The binder covers a mostly helical surface of a DUF4376 domain-containing protein from Rhodobacterales, where nonpolar side chains lie among polar and acidic ones. It is a 66-residue minibinder with an N-terminal loop and two helices.

Target sequence: MSNIDMSQIITAEDKAAAEQASRKAGLFAERERRLAAGTTFNLSFGPLPMQGRPQDQATITALLQLANMRITAEDTSPLTFRDAVNTIHSLSPTEMIEAATAGMAWVEAVMAASWALVDSGDIPADYTDDAHWPA

Starting binder: SNLLGFGFLSMEFLQDLYERTMRALNRRIRKTTDPAEKAQVQDEARRFSPFMQGKMAEKERAEAAS

Folding the sequences together gives this model.
């Protein structure tokens, strides 16, 4: 039997745990980078580039609620939406609901992708590969 | 912090939003006398309905898989 140095075994386990902690930190940074970059949605009224930073999430949630209130009130007044490339859109309440639903569903998918990797118990070194993330 | 982590777009929320929006669009179709407006609202409904049904189907599959 070879002599196994218990301090070397503990050190190797410490290195593996440190690597996983580093990958977890990097994973969350990658998630935030992807949310901030956003994506372009091919909606029924055309392409719409949207960002998913926390402030963008708050804005789209508020616009969804406003659009929903207008639907209930039978108010067809359009809502103003500034997209990810600073183009200003005048969206009907229905169009705003479509855009907000697409954006919110995408943010949920990005969040879910990050948690699937965490919950796997072994975050892969290639966690930045597009295959792990929604388009 | 990310406010849209889990649970905001529940199946109940999507269903209610879909039904209310479709009711509003259908009321406009019935009330309008302008053929151009009627065609435009019908086009909105034809585009909106399959989009929302697709999102509800995605949510249903995700819930069944969990």
């Amino acid at each position: 039997m070879s002599n196994i140095d218990m301090s070397q075994i503990i050190t190797a386990e410490d290195k593996a745990a440190a690597e996983q902690a580093s990958r977890k930190a990097g994973l969350f940074a990658e998630r935030e980078r992807r949310l901030a970059a956003g994506t372009t949605f091919n909606l029924s009224f055309g392409p719409l580039p949207m960002q998913g930073r926390p402030q963008d999430q708050a804005t789209i949630t508020a616009l969804l609620q406003l659009a929903n209130m207008r639907i209930t009130a039978e108010d067809t007044s359009p809502l103003t939406f500034r997209d990810a490339v600073n183009t200003i859109h005048s969206l009907s309440p229905t169009e705003m609901i479509e855009a907000a639903t697409a954006g919110m569903a995408w943010v949920e998918a990005v969040m879910a992708a990050s948690w699937a990797l965490v919950d796997s118990g072994d975050i892969p070194a290639d966690y930045t590969d597009d295959a792990h993330w929604p388009a | 912090s990310n406010l849209l982590g889990f649970g905001f777009l529940s199946m109940e929320f999507l269903q209610d939003l879909y039904e209310r929006t479709m009711r509003a669009l259908n009321r406009r179709i019935r009330k309008t006398t302008d053929p151009a407006e009627k065609a435009q609202v019908q086009d909105e409904a034809r585009r909106f309905s399959p989009f929302m049904q697709g999102k509800m189907a995605e949510k249903e599959r995700a819930e069944a898989a969990s």

All structures and effects on binding described here are computed predictions, not laboratory measurements. Each mutant is built on and compared with the working design, the best so far.

Would dropping the R27E/K55A mutant mean missing a better binder?

Result: No, predicted binding declines. In the binder's first helix, Glu27 gives up arginine's salt bridge to target Glu74. In the second, Ala55 loses most of lysine's packing against target Thr101 and Ala102. Either loss could contribute.

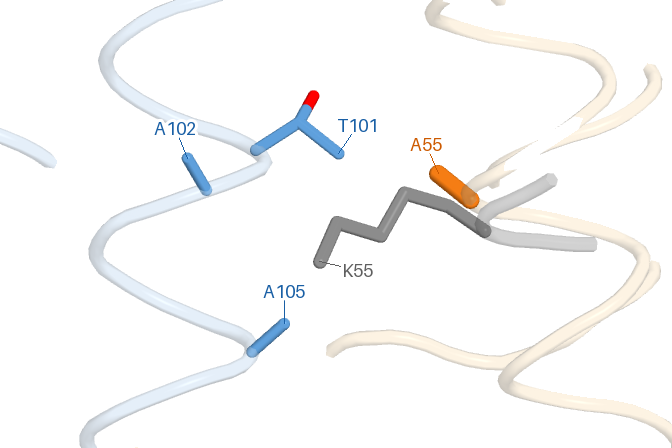
K55A beside target Thr101, Ala102 and Ala105, with the old side chain gray, the new one orange and target residues blue. Here and below, any dashes link polar atoms that lie close in one sampled model; some don't hold up in repeat predictions, and the text doesn't count them.

Suppose L9H and R20T are introduced. What happens to binding?

Result: It is predicted to weaken greatly. The binder sits differently, and loop residue 9 leaves target Met104, Ala105 and Glu108 for Thr61. First-helix Thr20 keeps a hydrogen bond to target Asn68 but loses the one to Thr72. Polar histidine may suit leucine's former patch poorly.

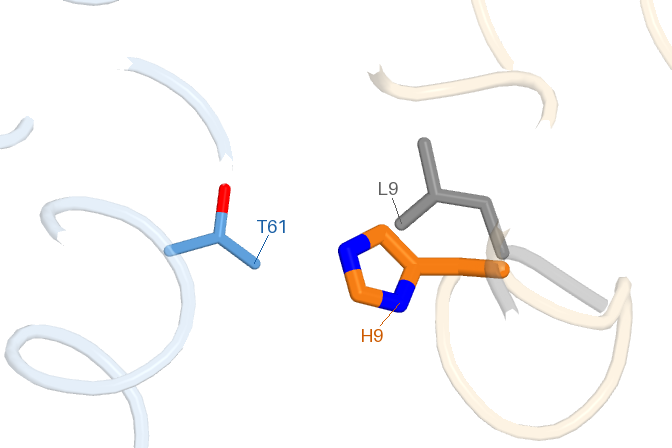
L9H near target Thr61, with the old binder laid onto the new pose.

Would L14F with L25F be expected to raise or lower binding?

Result: Lower it, most likely. These first-helix positions keep their contacts, 14 grazing target Thr101 and 25 resting on Thr94. Elsewhere, binder Phe6 gains packing while Asn2 and Leu3 lose their hydrogen bonds to the target, so the cost of the bulkier rings may be indirect.

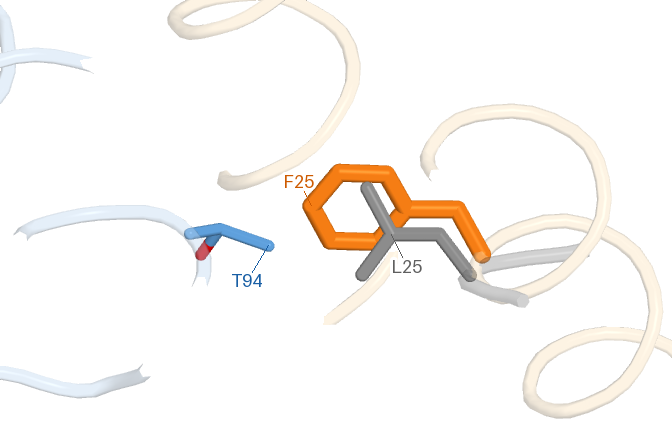
L25F beside target Thr94.

Does F48H/F51N/K55L improve recognition of the target?

Result: No, predicted recognition is far worse, and the binder cannot be placed reliably. In the working design's second helix, Phe48 lies against target Ile97, while Phe51 and Lys55 cover target Thr101 and Ala102. Making both phenylalanines polar plausibly removes needed hydrophobic packing.

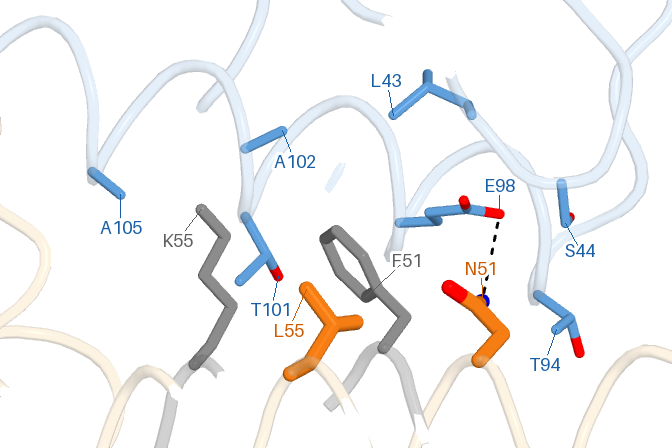
F51N and K55L near target Leu43, Glu98, Thr101 and Ala102.

Is the R20W/M52Y mutant predicted to be the better binder?

Result: No, it is predicted to be much worse, with no dependable bound arrangement. Binder Arg20 hydrogen-bonds to target Asn68 and Thr72, and second-helix Met52 contacts target Thr101. Large rings may not fit where these flexible side chains do.

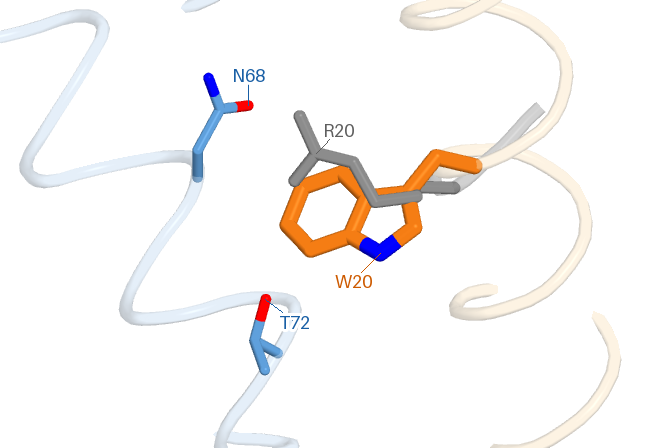
R20W beside target Asn68 and Thr72.

What happens to binding with N2K, L9F and F51M?

Result: Predicted binding falls sharply. The edits replace binder Asn2, a loop residue hydrogen-bonded to target Glu32 and Gln57, along with the packing residues Leu9 and Phe51. The mutant's placement is too uncertain to show which change matters.

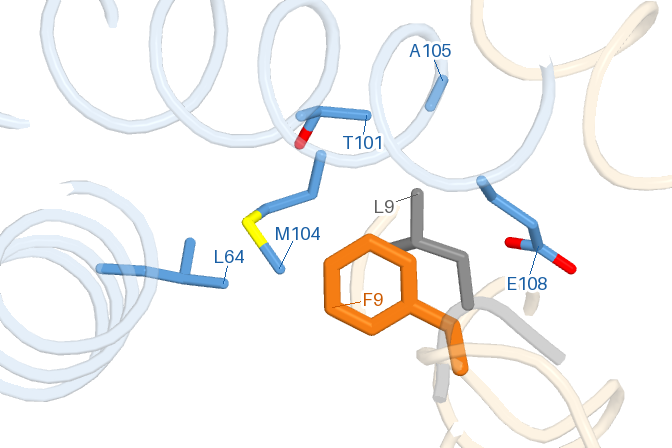
L9F among target Leu64, Met104, Ala105 and Glu108.

Would dropping the L4F/R20H/R28K mutant mean missing a better binder?

Result: Yes, it is predicted to bind better and becomes the working design. Loop residue Phe4 keeps leucine's packing on target Gln57, Met104 and Val107, though a backbone hydrogen bond goes. In the first helix, His20 releases target Asn68 but both bonds to and rests against Thr72, while Lys28 only brushes target Glu74 and Thr76. Binder Phe48 and Met52 gain contacts too. Improved packing may outweigh the lost hydrogen bonds, but no single edit can take the credit.

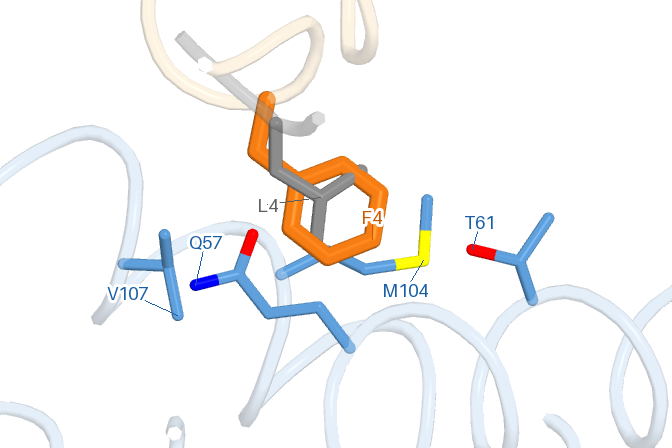
L4F among target Gln57, Thr61, Met104 and Val107.

Suppose G5K and L9P are introduced. What happens to binding?

Result: It is predicted to improve, and both edits carry forward. Binder Lys5, like the glycine, has no lasting contact, and Pro9 keeps target Met104 but releases Ala105. Binder Phe8 gains target Val107 and Glu108 as binder Phe4 loses some packing. Removing glycine and adding proline may stiffen the loop helpfully.

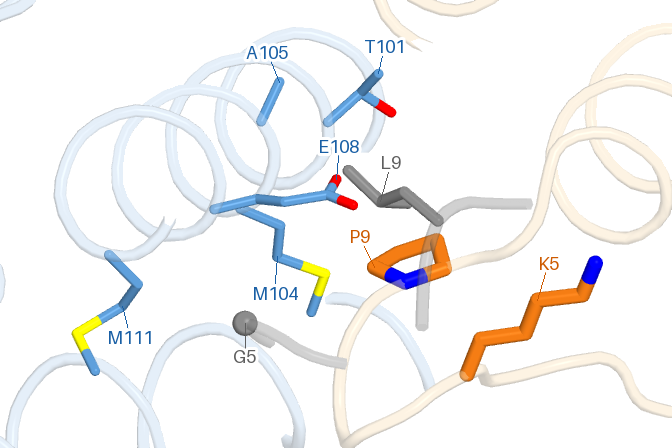
L9P and G5K near target Met104, Ala105, Glu108 and Met111.

Would N2H with K55A be expected to raise or lower binding?

Result: Neither; predicted binding is about the same, and the working design stays. Binder position 2 makes no stable contact with either side chain, and Ala55 again loses most packing on target Thr101 and Ala102. That loss is apparently tolerated or offset here.

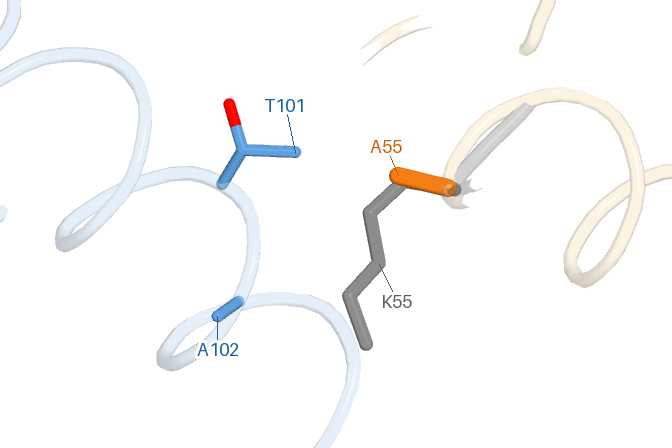
K55A beside target Thr101 and Ala102.

Does E37R/K55A improve recognition of the target?

Result: No, predicted recognition worsens. Position 37, in the binder's second helix, has no consistent target contact before or after. Ala55 sheds the same packing, and binder Phe48 loses target Glu98. Since the previous mutant tolerates K55A, its cost may depend on the accompanying edit.

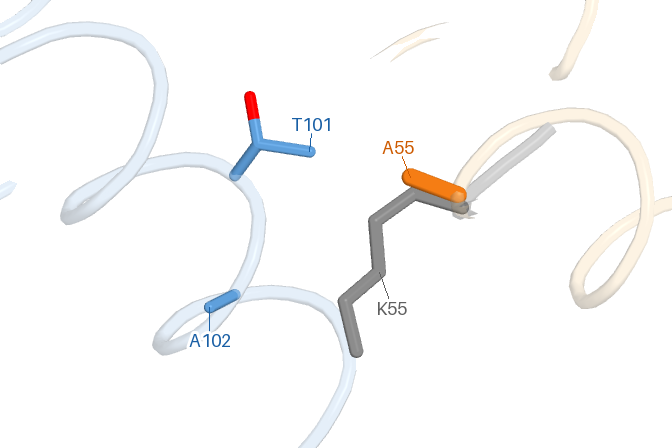
K55A next to target Thr101 and Ala102.

Is the F6D/E19R mutant predicted to be the better binder?

Result: Yes, predicted better, and both edits join the working design. Neither old residue holds the target steadily. Loop residue Asp6 now only grazes target Glu108, and first-helix Arg19 finds no regular partner. Binder Asn2 regains target Glu32, Gln57 and Met111, while binder Phe8 loses packing. The loop may settle differently, but the edited residues' own contacts do not explain the gain.

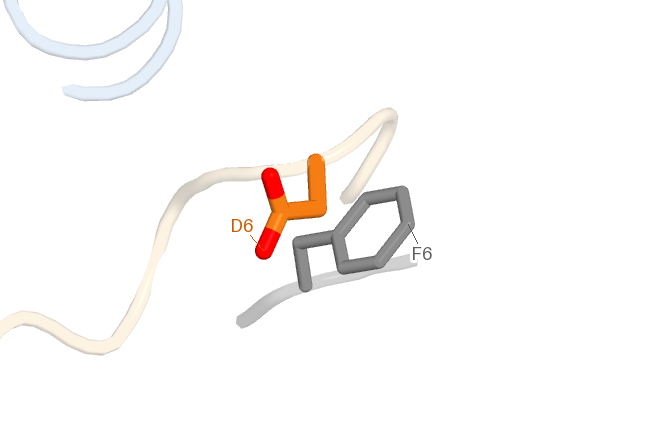
F6D with the old binder laid onto the new pose and no target residue close enough to draw.

What happens to binding with F51L and K55Y?

Result: Predicted binding gets much weaker, and no trustworthy complex emerges. In the working design, Phe51 contacts target Leu43 and Glu98, and Lys55 lies along target Thr101 and Ala102. Shrinking one and making the other bulkier may spoil the second helix's fit.

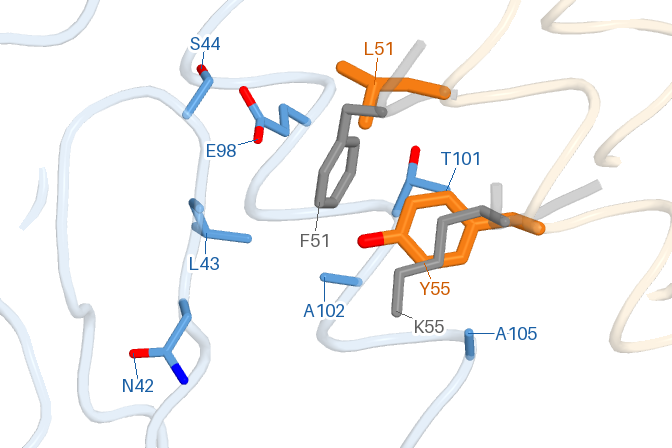
K55Y and F51L near target Leu43, Glu98, Thr101 and Ala102.

Would dropping the F4N/K5L/F48W mutant mean missing a better binder?

Result: No, predicted binding declines steeply. Binder Phe4 nestles among target Gln57, Ile60, Met104, Val107 and Glu108, whereas polar Asn4 finds no hold. Binder residue 5, now leucine, leaves target Met111 for part of that site, suggesting the patch prefers a hydrophobic occupant. In the second helix, Trp48 hydrogen-bonds to the backbone of target Thr94 but loses Ile97 and Glu98.

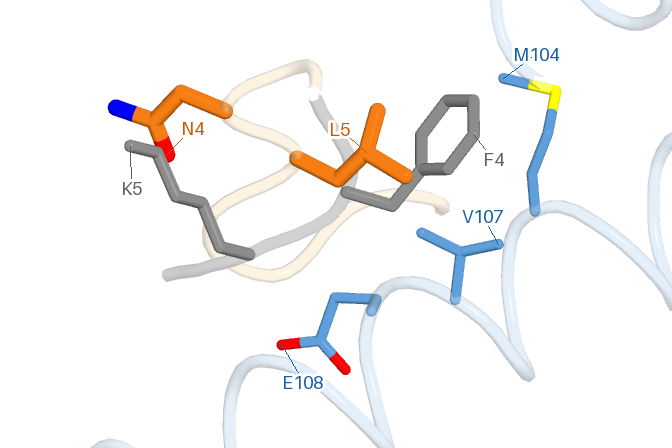
F4N and K5L near target Met104, Val107 and Glu108, with the old binder laid onto the new pose.

Suppose D6N, H20N and K28M are introduced. What happens to binding?

Result: It is expected to weaken greatly, and the binder's position becomes uncertain. In the working design, Asp6 makes little contact, His20 bonds to and packs against target Thr72, and Lys28 bonds to the backbone of target Glu74. Asparagine may be too small to replace the histidine, though the edits cannot be separated.

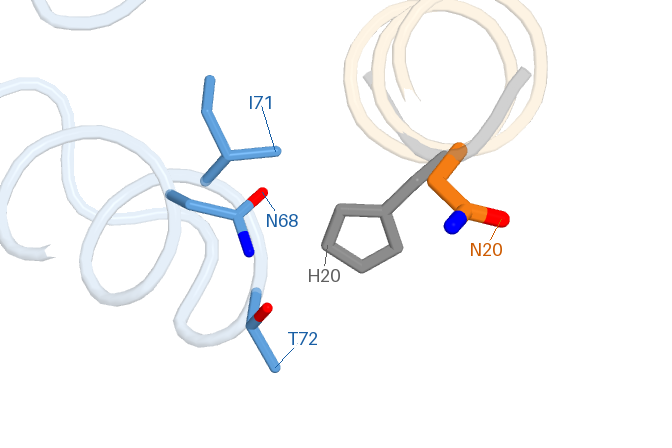
H20N near target Asn68, Ile71 and Thr72, with the mutant laid onto the earlier design's pose.

Would N2H, K28M and Q40R together be expected to raise or lower binding?

Result: Raise it, most likely, and all three carry forward. Binder His2 keeps the hydrogen bonds to target Glu32 and Gln57 and adds packing on Pro54. Binder Met28 trades lysine's hydrogen bond for packing on target Glu74 and Thr76. Second-helix Arg40 hydrogen-bonds to target Thr76, where the shorter glutamine has no steady contact. K28M alone therefore seems unlikely to explain the previous mutant's decline.

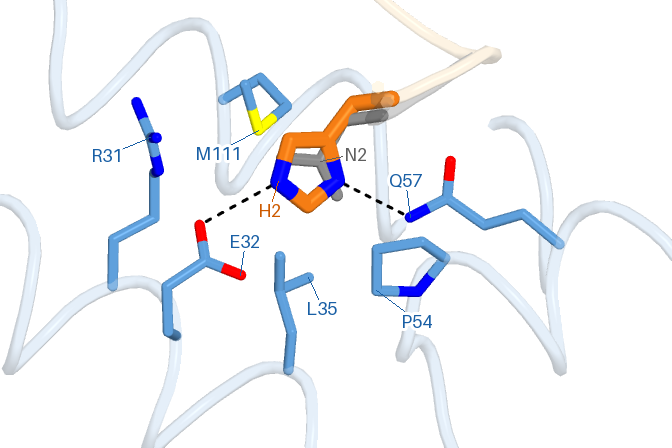
N2H among target Glu32, Pro54, Gln57 and Met111.

Does F8W/M28W/F48L improve recognition of the target?

Result: No, predicted recognition worsens greatly. Loop residue Trp8 only skims the target, much like phenylalanine. Binder Trp28 adds target Asp75, but binder His20 and Thr21 lose packing on target Thr72 and Ile71. The binder's smaller Leu48 no longer reaches target Ile97. These losses may outweigh the new contacts.

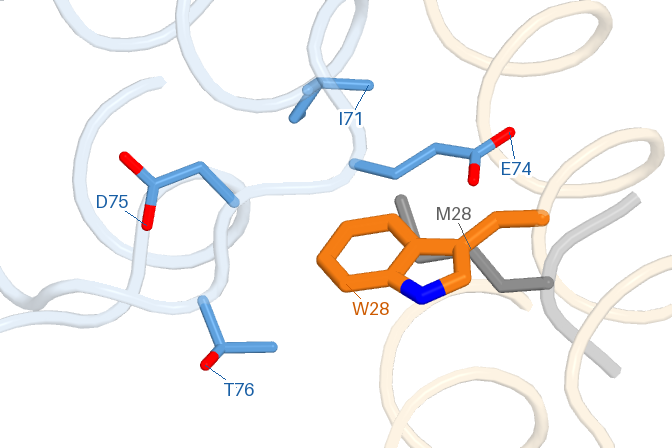
M28W beside target Ile71, Glu74, Asp75 and Thr76.

The best design overall carries N2H, L4F, G5K, F6D, L9P, E19R, R20H, R28M and Q40R. It is predicted to bind far better than the start, with a confidently modelled interface.

Final binder: SHLFKDGFPSMEFLQDLYRHTMRALNRMIRKTTDPAEKARVQDEARRFSPFMQGKMAEKERAEAAS

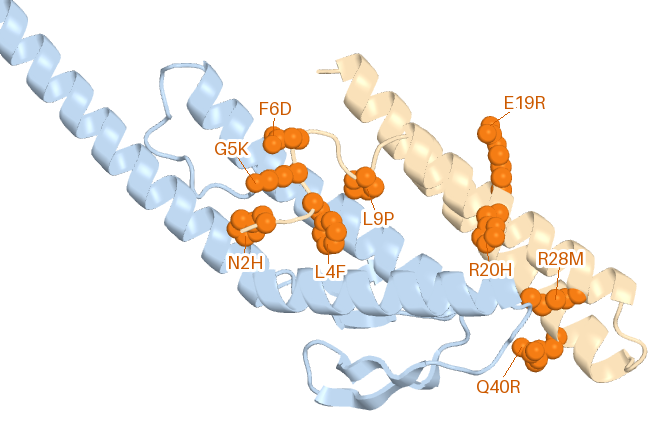
The whole final complex, with the target pale blue, the binder pale orange and side chains that differ from the start as orange spheres.

In the binder's loop, the predictions favor a hydrophobic residue at 4, such as phenylalanine, against target Ile60, Met104 and Val107. They also favor proline at 9 on target Met104, and a hydrogen-bonding side chain at 2 facing target Glu32 and Gln57.

In the first helix, they favor His20 on target Thr72, Met28 on target Thr76, and positive charges at 27 and 31 beside target Glu74. In the second, they favor Arg40 reaching target Thr76, with Phe48, Phe51, Met52 and Lys55 covering the target helix from Thr94 to Ala102.

The predictions argue against a polar residue at binder position 4, an acid at 27, or replacing either phenylalanine at 48 and 51, since every mutant that changes one of those two fares far worse. Because the edits always come in groups, each of these preferences is an inference from combinations.